Scientist: The binder covers a largely helical, partly hydrophobic patch on an SCP2 sterol-binding domain-containing protein from Lichenicola.

The target sequence is: MSETQEIIEAIKEKSQLLSTLGHRVRIDLKDAGSILIDATEPDVAVTEADEDTEAETIITLSSENMQKLLSGKLNAMWAYTLGQLKIEGSQGVALKLSSLLKD

The starting design, a 92-residue minibinder, is: SELEEVLEEVMEVADLLAPIFFEDDDDEDAELKRKILAKFREILILRQKAEATDDPRAKRRYLRKIKKLIKEVLALVAEYRRRKRAREARRQ

The two are predicted to dock like this:
């Protein structure tokens, strides 16, 4: 299973919480693929994407840092401040997503 | 330990800043927001230096600087909030 697919599966485990996000977010993994989280419908979709997939908010980070966020080992505000996480679009949506992805 | 206590304070500051930078789309006071972020970046750099050094005198100096910067950030956040509240009151 690819690193991108492992991350997709980890995000899917939180799909019930993600239903409150209400937005489309693309995650671009610098060293791997892209992921679309579409929470605009009650059935949240988490699928492989590419860099051309439209989304309101695009979050860019390494797969390693994404895994750290998912496990609670990295704080999104710290990553943003240090340039380890980049956000295009709505910063509020990105924060809400990162909060929902925490345990 | 003193390092652990200071790192916990840094995490509390991060939690305080996140709504200002991620949830608040207010364009007003952008310069004040930039000042806050720059000081928080300085705190994070000093945290890394404090964790990396084996010299206890250097570590204490780094931690002291972090504590001073935390106070400065909190004062700037309080000022940002005062300005925002004043703007909201004038609109009503």
């Amino acid at each position: 299973m690819s690193e991108t697919q492992e991350i997709i599966e980890a995000i899917k485990e939180k799909s019930q919480l993600l239903s409150t996000l209400g937005h489309r977010v693309r995650i671009d993994l610098k060293d791997a693929g892209s992921i679309l989280i579409d929470a605009t419908e009650p059935d949240v979709a988490v699928t492989e994407a590419d860099e051309d997939t439209e989304a309101e908010t695009i979050i860019t980070l390494s797969s390693e840092n994404m895994q750290k966020l998912l496990s609670g080992k990295l704080n999104a505000m710290w990553a943003y401040t240090l340039g380890q996480l980049k956000i295009e679009g709505s910063q509020g949506v990105a924060l809400k997503l990162s909060s929902l992805l925490k345990d | 330990s003193e390092l652990e206590e200071v790192l916990e304070e840094v995490m509390e500051v991060a939690d305080l800043l996140a709504p200002i930078f991620f949830e608040d789309d207010d364009d007003e006071d952008a310069e004040l927001k930039r000042k806050i972020l720059a000081k928080f970046r300085e705190i994070l750099i000093l945290r890394q230096k404090a964790e990396a050094t084996d010299d206890p005198r250097a570590k204490r100096r780094y931690l002291r600087k972090i504590k001073k910067l935390i106070k400065e950030v909190l004062a700037l956040v309080a000022e940002y909030r005062r300005r925002k509240r004043a703007r909201e009151a004038r609109r009503q």

How do they meet?

Colleague: The binder's first two helices lie against the target's Met77, Trp78, Thr81 and Leu95. All structures and outcomes here are model predictions, and experiments might show otherwise.

Scientist: What happens to binding in the first trial, with V10I?

Colleague: It is predicted to improve, making this the current lead. In the first helix, isoleucine rests on the target's Trp78 just as valine does, and its extra carbon probably covers the ring better.

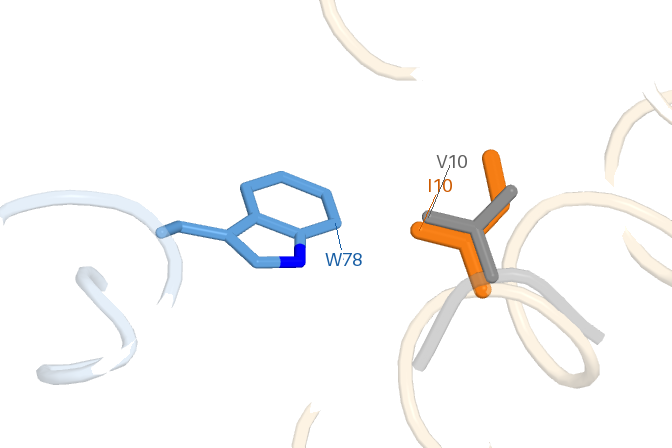
V10I beside Trp78, with the old side chain gray, the new one orange and target residues blue. The close-ups each come from a single predicted structure, whose polar contacts are dashed; only those that persist from model to model count as bonds in the text.

Scientist: Following A14W and F40Y, how does the binder compare with the current lead?

Colleague: It is predicted to bind far worse. Ala14 touches the target's Met77, and Phe40, in the second helix, its Trp78 and Thr81. The variant has no reliable placement. Tryptophan may crowd an alanine-sized space, but neither mutation is tested alone.

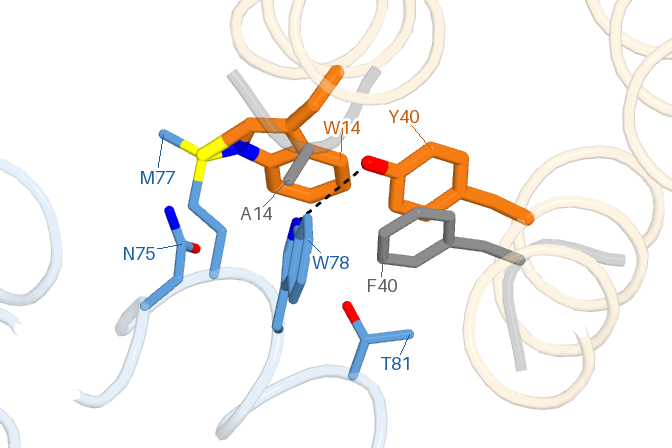
A14W and F40Y with the target's Met77, Trp78 and Thr81.

Scientist: Is the effect of A18L on affinity positive, negative or null?

Colleague: Positive, as modelled, so it is carried forward. Alanine in this first-helix position reaches only the target's Leu95, while leucine also reaches Ala76 and Met77, plausibly filling a hydrophobic gap. The binder's Asp15 gains a hydrogen bond to the target's Asn75 and a salt bridge with Lys102.

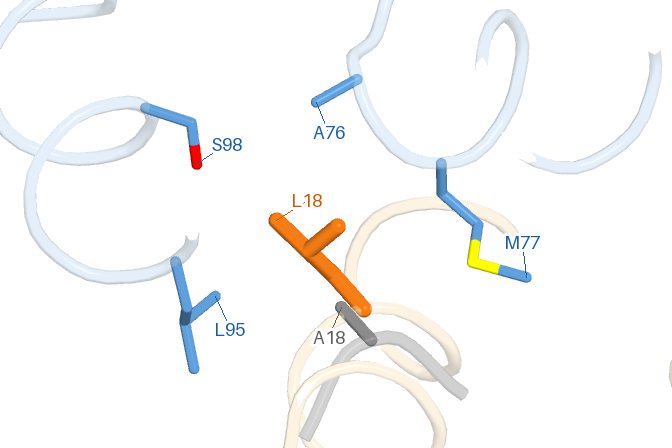
A18L among the target's Ala76, Met77 and Leu95.

Scientist: What if we go with D24L and R90A?

Colleague: Predicted binding weakens. The binder's loop residue Asp24 hydrogen-bonds to the target's Ser90 and the backbone of Gln91 and Gly92. Leucine can only lie against Gly92 and Val93. That loss is the likelier cause, since binder position 90 has no stable contact either way.

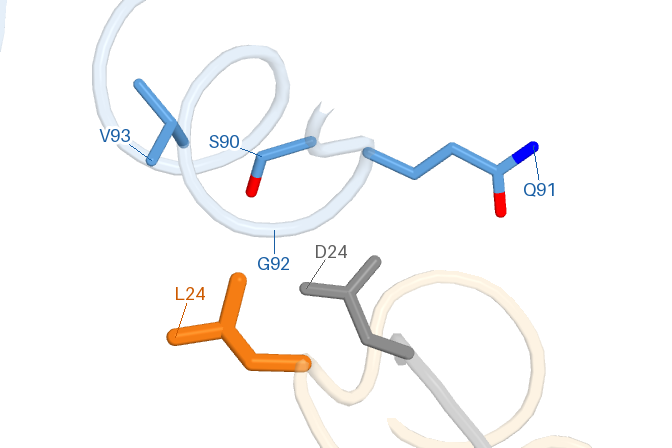
D24L near the target's Ser90, Gln91, Gly92 and Val93.

Scientist: How does L7F compare with the current lead?

Colleague: It is expected to bind worse. Leu7 grazes the target's Trp78, whereas phenylalanine finds no lasting partner. The binder's Leu18 and Asp24 also lose contacts, so the ring may disturb how the first helix sits.

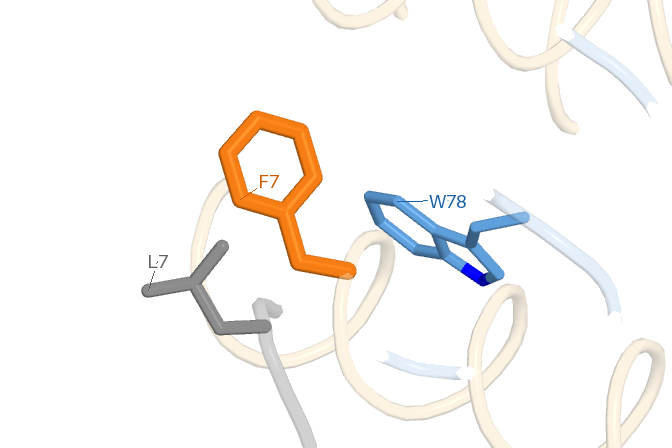
L7F near the target's Trp78.

Scientist: What is the effect of F22H on affinity?

Colleague: Negative, in the prediction. Phe22, late in the first helix, nestles against the target's Tyr80, Ile87, Gln91 and Leu95. Histidine instead hydrogen-bonds to the backbone of Leu95 and Lys96, which apparently doesn't repay the packing lost there and at neighbouring binder residues.

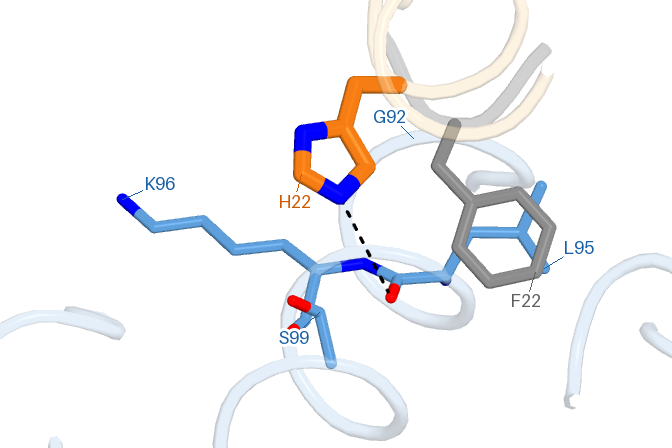
F22H near the target's Leu95 and Lys96, with the old binder laid onto the new pose.

Scientist: What happens with I10M, M11Q, D15Q and L18F?

Colleague: Predicted binding gets far weaker, with no dependable pose. These first-helix positions supply packing on the target's Trp78, Met77 and Leu95, plus the salt bridge to Lys102. Neutral glutamine cannot keep that bridge, but no mutation can be singled out.

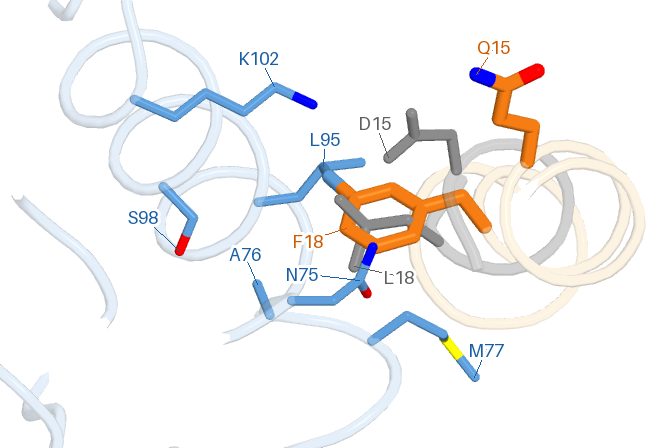
L18F and D15Q with the target's Asn75, Met77, Leu95 and Lys102.

Scientist: How does the binder compare after M11Y alone?

Colleague: It is modelled to bind worse than the current lead. Met11 touches the target's Asn75 and Trp78, while tyrosine keeps only Trp78, and contacts at the binder's Leu18 and Asp24 slip. A flexible chain may fit here better than a rigid ring.

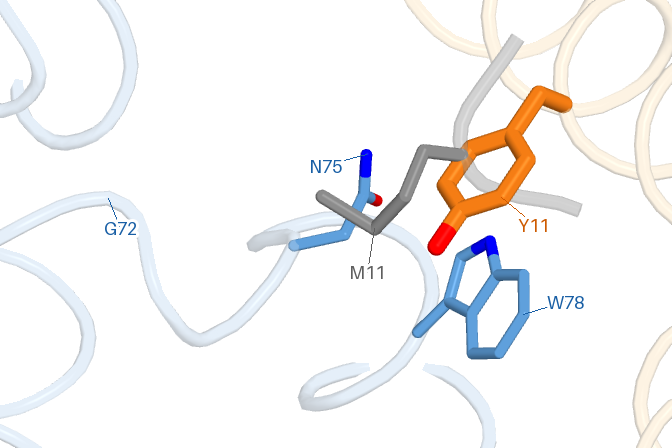
M11Y beside the target's Asn75 and Trp78.

Scientist: What is the effect of I10M, L17Y, F22H and L44W?

Colleague: Strongly negative, as computed, and the pose becomes uncertain. Among the old contacts, the binder's Leu17 meets the target's Met77, and Leu44 meets Trp78, Thr81 and Leu82. F22H is already unfavorable alone, and the larger rings may add crowding.

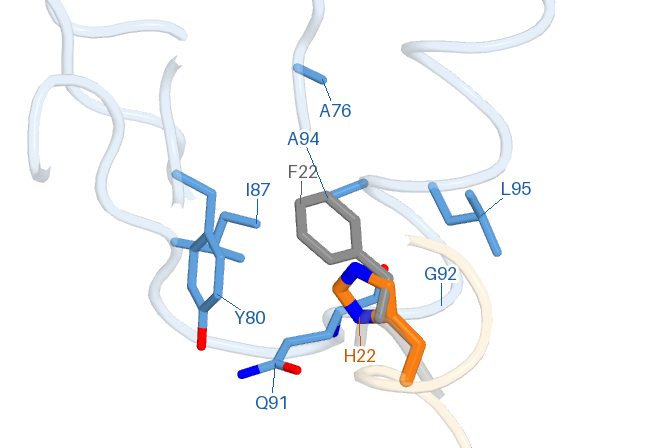
F22H near the target's Tyr80, Ile87 and Leu95, with the variant laid onto the earlier design's pose.

Scientist: What happens with R41Q?

Colleague: Binding is predicted to weaken. Arg41, in the second helix, hydrogen-bonds to the backbone of the target's Thr81. Glutamine still touches Thr81 but misses that bond, perhaps because it is shorter. The binder's Asp15 also loses its polar contacts.

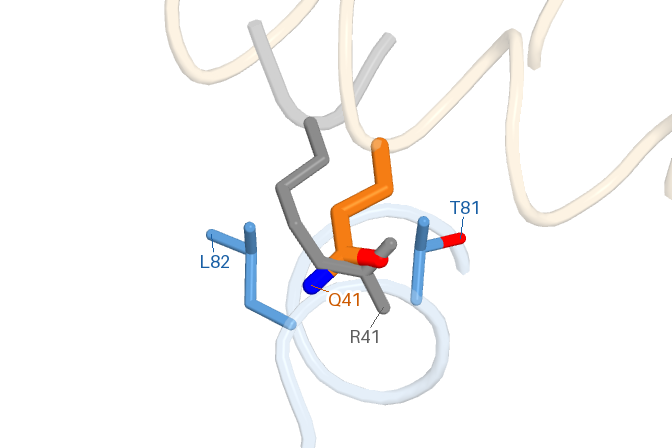
R41Q beside the target's Thr81 and Leu82.

Scientist: Following F22A, D24E, F40Y and L44A, how does the binder compare?

Colleague: It is predicted to bind better and becomes the current lead. Ala22 trades phenylalanine's broad contacts for the target's Leu95 and Lys96. Glu24 gives up the aspartate's hydrogen bonds and merely brushes the target's His23. Tyr40 swaps Met77 for Trp78, Ala44 keeps only Trp78, and Leu18 gains Ser99. Smaller side chains may let the helices settle differently, but the contacts don't clearly explain the gain or credit any one mutation.

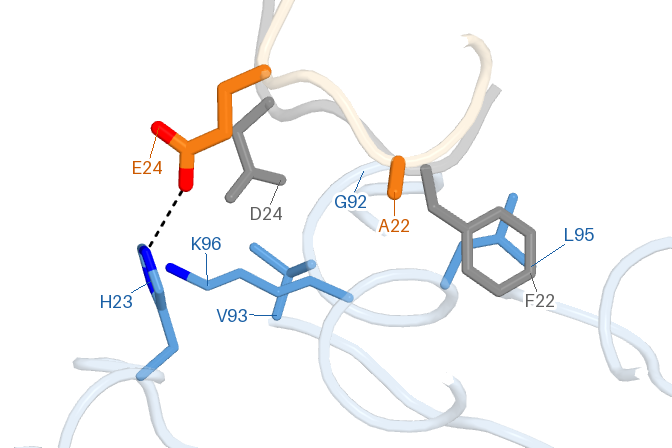
F22A and D24E near the target's His23, Leu95 and Lys96, with the old binder laid onto the new pose.

Scientist: What do A14E, L17M, L18I and E23D do to affinity?

Colleague: The predicted effect is strongly negative, with no trustworthy pose. The binder's Ala14, Leu17 and Leu18 all border the target's Met77, while Glu23 only skims Gly92. A charge beside that hydrophobic patch could be costly, as could reshaping Leu18.

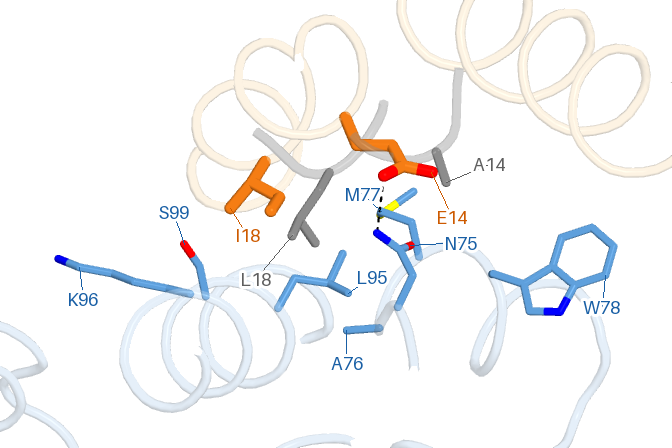
L18I and A14E with the target's Met77, Trp78, Leu95 and Ser99.

Scientist: What happens with I10M, A14G, E24K and A44L?

Colleague: Modelled binding gets weaker. Met10 adds a hydrogen bond to the target's Trp78 and Leu44 regains Thr81 and Leu82, but Lys24 has no steady partner and Leu18 loses the target's Met77. Glycine at 14 may also loosen the helix. Added contacts don't guarantee a better design.

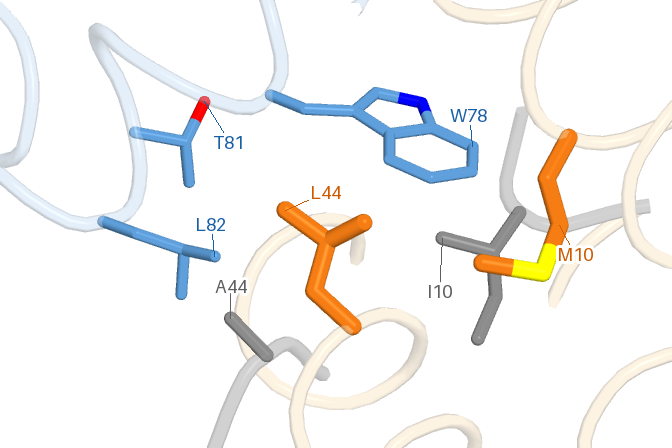
A44L and I10M with the target's Trp78, Thr81 and Leu82.

Scientist: How does A22M compare with the current lead?

Colleague: It is expected to bind worse. Methionine meets the same target residues as alanine, Leu95 and Lys96, while the binder's Leu18 loses the target's Ser99. The longer chain may nudge the helix away.

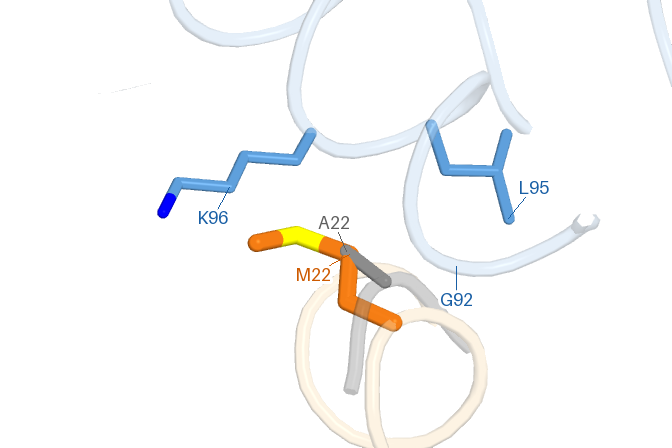
A22M beside the target's Leu95 and Lys96.

Scientist: And the effect of A22E?

Colleague: Negative, by prediction. Glutamate touches those same target residues without forming a salt bridge to Lys96, and Leu18 again loses Ser99. In this arrangement, size seems to matter more than charge.

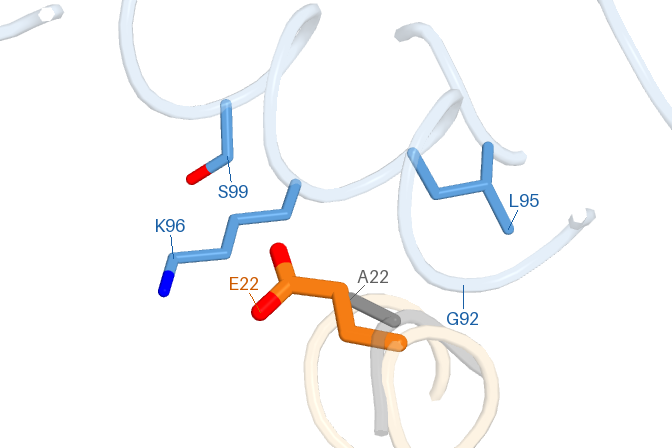
A22E with the target's Leu95, Lys96 and Ser99.

Scientist: What happens with R41L?

Colleague: Predicted binding gets far weaker. Leucine still lies against the target's Thr81, but its side chain cannot hydrogen-bond to the backbone. As with glutamine, packing alone seems insufficient.

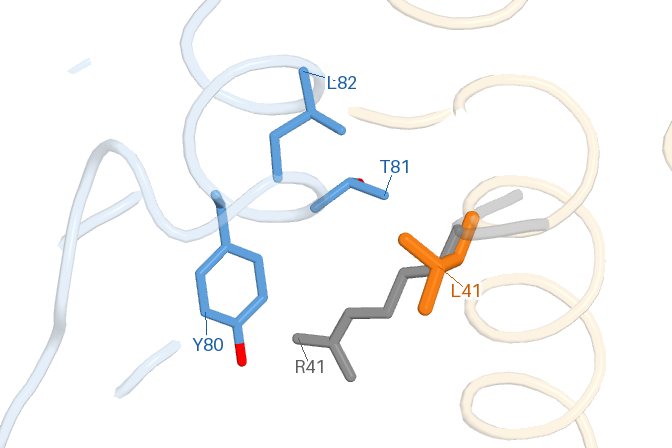
R41L beside the target's Tyr80, Thr81 and Leu82.

Scientist: How does the binder compare after F21M and R41E?

Colleague: It is predicted to bind far worse, in a shifted pose. Binder position 21 moves from the target's Met77 to Leu95, and position 41 abandons Thr81 for a hydrogen bond to Gln91. Losing arginine probably contributes, though Phe21 may matter too.

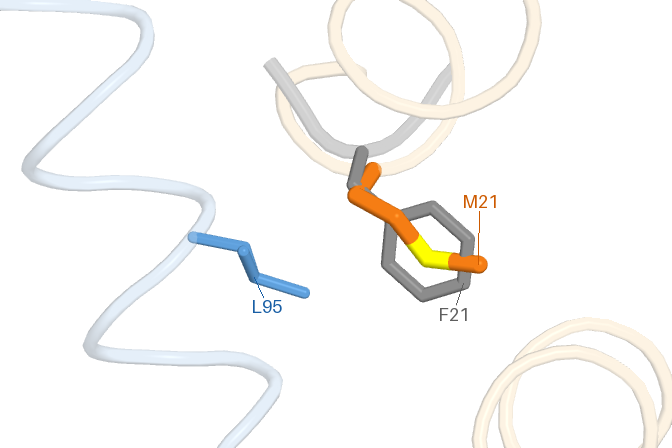
F21M near the target's Leu95, with the old binder laid onto the new pose.

Scientist: What is the effect of A14Y and R41D?

Colleague: Strongly negative, as modelled, with no reliable placement. Tyrosine brings bulk where alanine just grazes the target's Asn75, Met77 and Trp78, and aspartate cannot donate arginine's hydrogen bond. Either could be responsible.

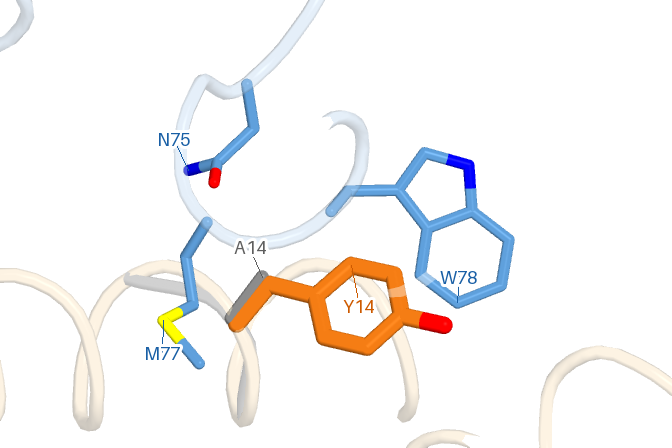
A14Y near the target's Asn75, Met77 and Trp78, with the variant laid onto the earlier design's pose.

Scientist: What happens with L37K and Y40F?

Colleague: Binding is predicted to improve, and both are kept. In the second helix, Leu37 hardly reaches the target, whereas lysine hydrogen-bonds to its Gln91. Phe40 adds the target's Met77 to Trp78 and Thr81, although the binder's Leu17 and Arg47 lose contacts. Either mutation, or both, could bring the gain.

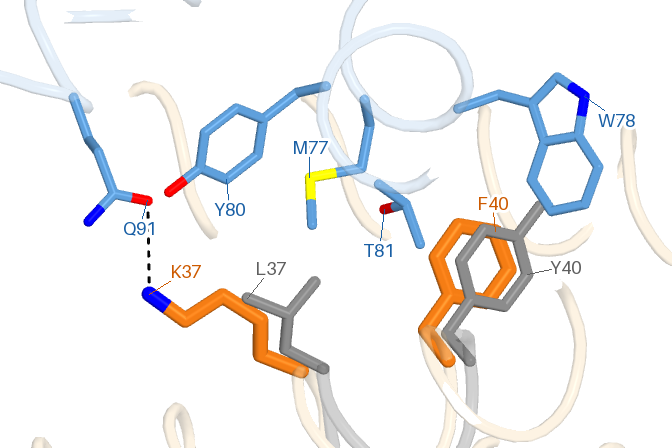
Y40F and L37K with the target's Met77, Trp78, Thr81 and Gln91.

Scientist: Which design comes out best overall?

Colleague: That last one, carrying V10I, A18L, F22A, D24E, L37K and L44A. It has a confidently modelled interface and is predicted to bind far better than the start.

Its sequence is: SELEEVLEEIMEVADLLLPIFAEEDDDEDAELKRKIKAKFREIAILRQKAEATDDPRAKRRYLRKIKKLIKEVLALVAEYRRRKRAREARRQ

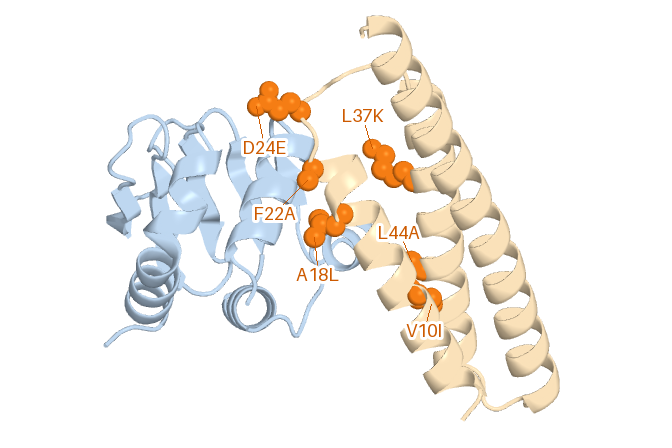
The final complex, with the target pale blue, the binder pale orange and side chains that differ from the start as orange spheres.

Scientist: So what does this target want from a binder?

Colleague: The predictions favor hydrophobic cover for the target's Met77, Trp78, Thr81 and Leu95, supplied by the binder's Ile10, Met11, Leu18, Phe21 and Phe40. Around that core they favor polar partners: the binder's Asp15, Glu24 and Lys37 hydrogen-bond to the target's Asn75, His23 and Gln91, respectively. Arginine is preferred at binder position 41, where every variant replacing it fares worse, although it isn't among the final model's listed contacts.

Alanine suits binder positions 14, 22 and 44 in the final arrangement, though 14 and 44 change only alongside other mutations. The predictions argue against aromatic rings at 7 and 11, longer chains in place of Ala22 and, less certainly, bulk or charge at 14.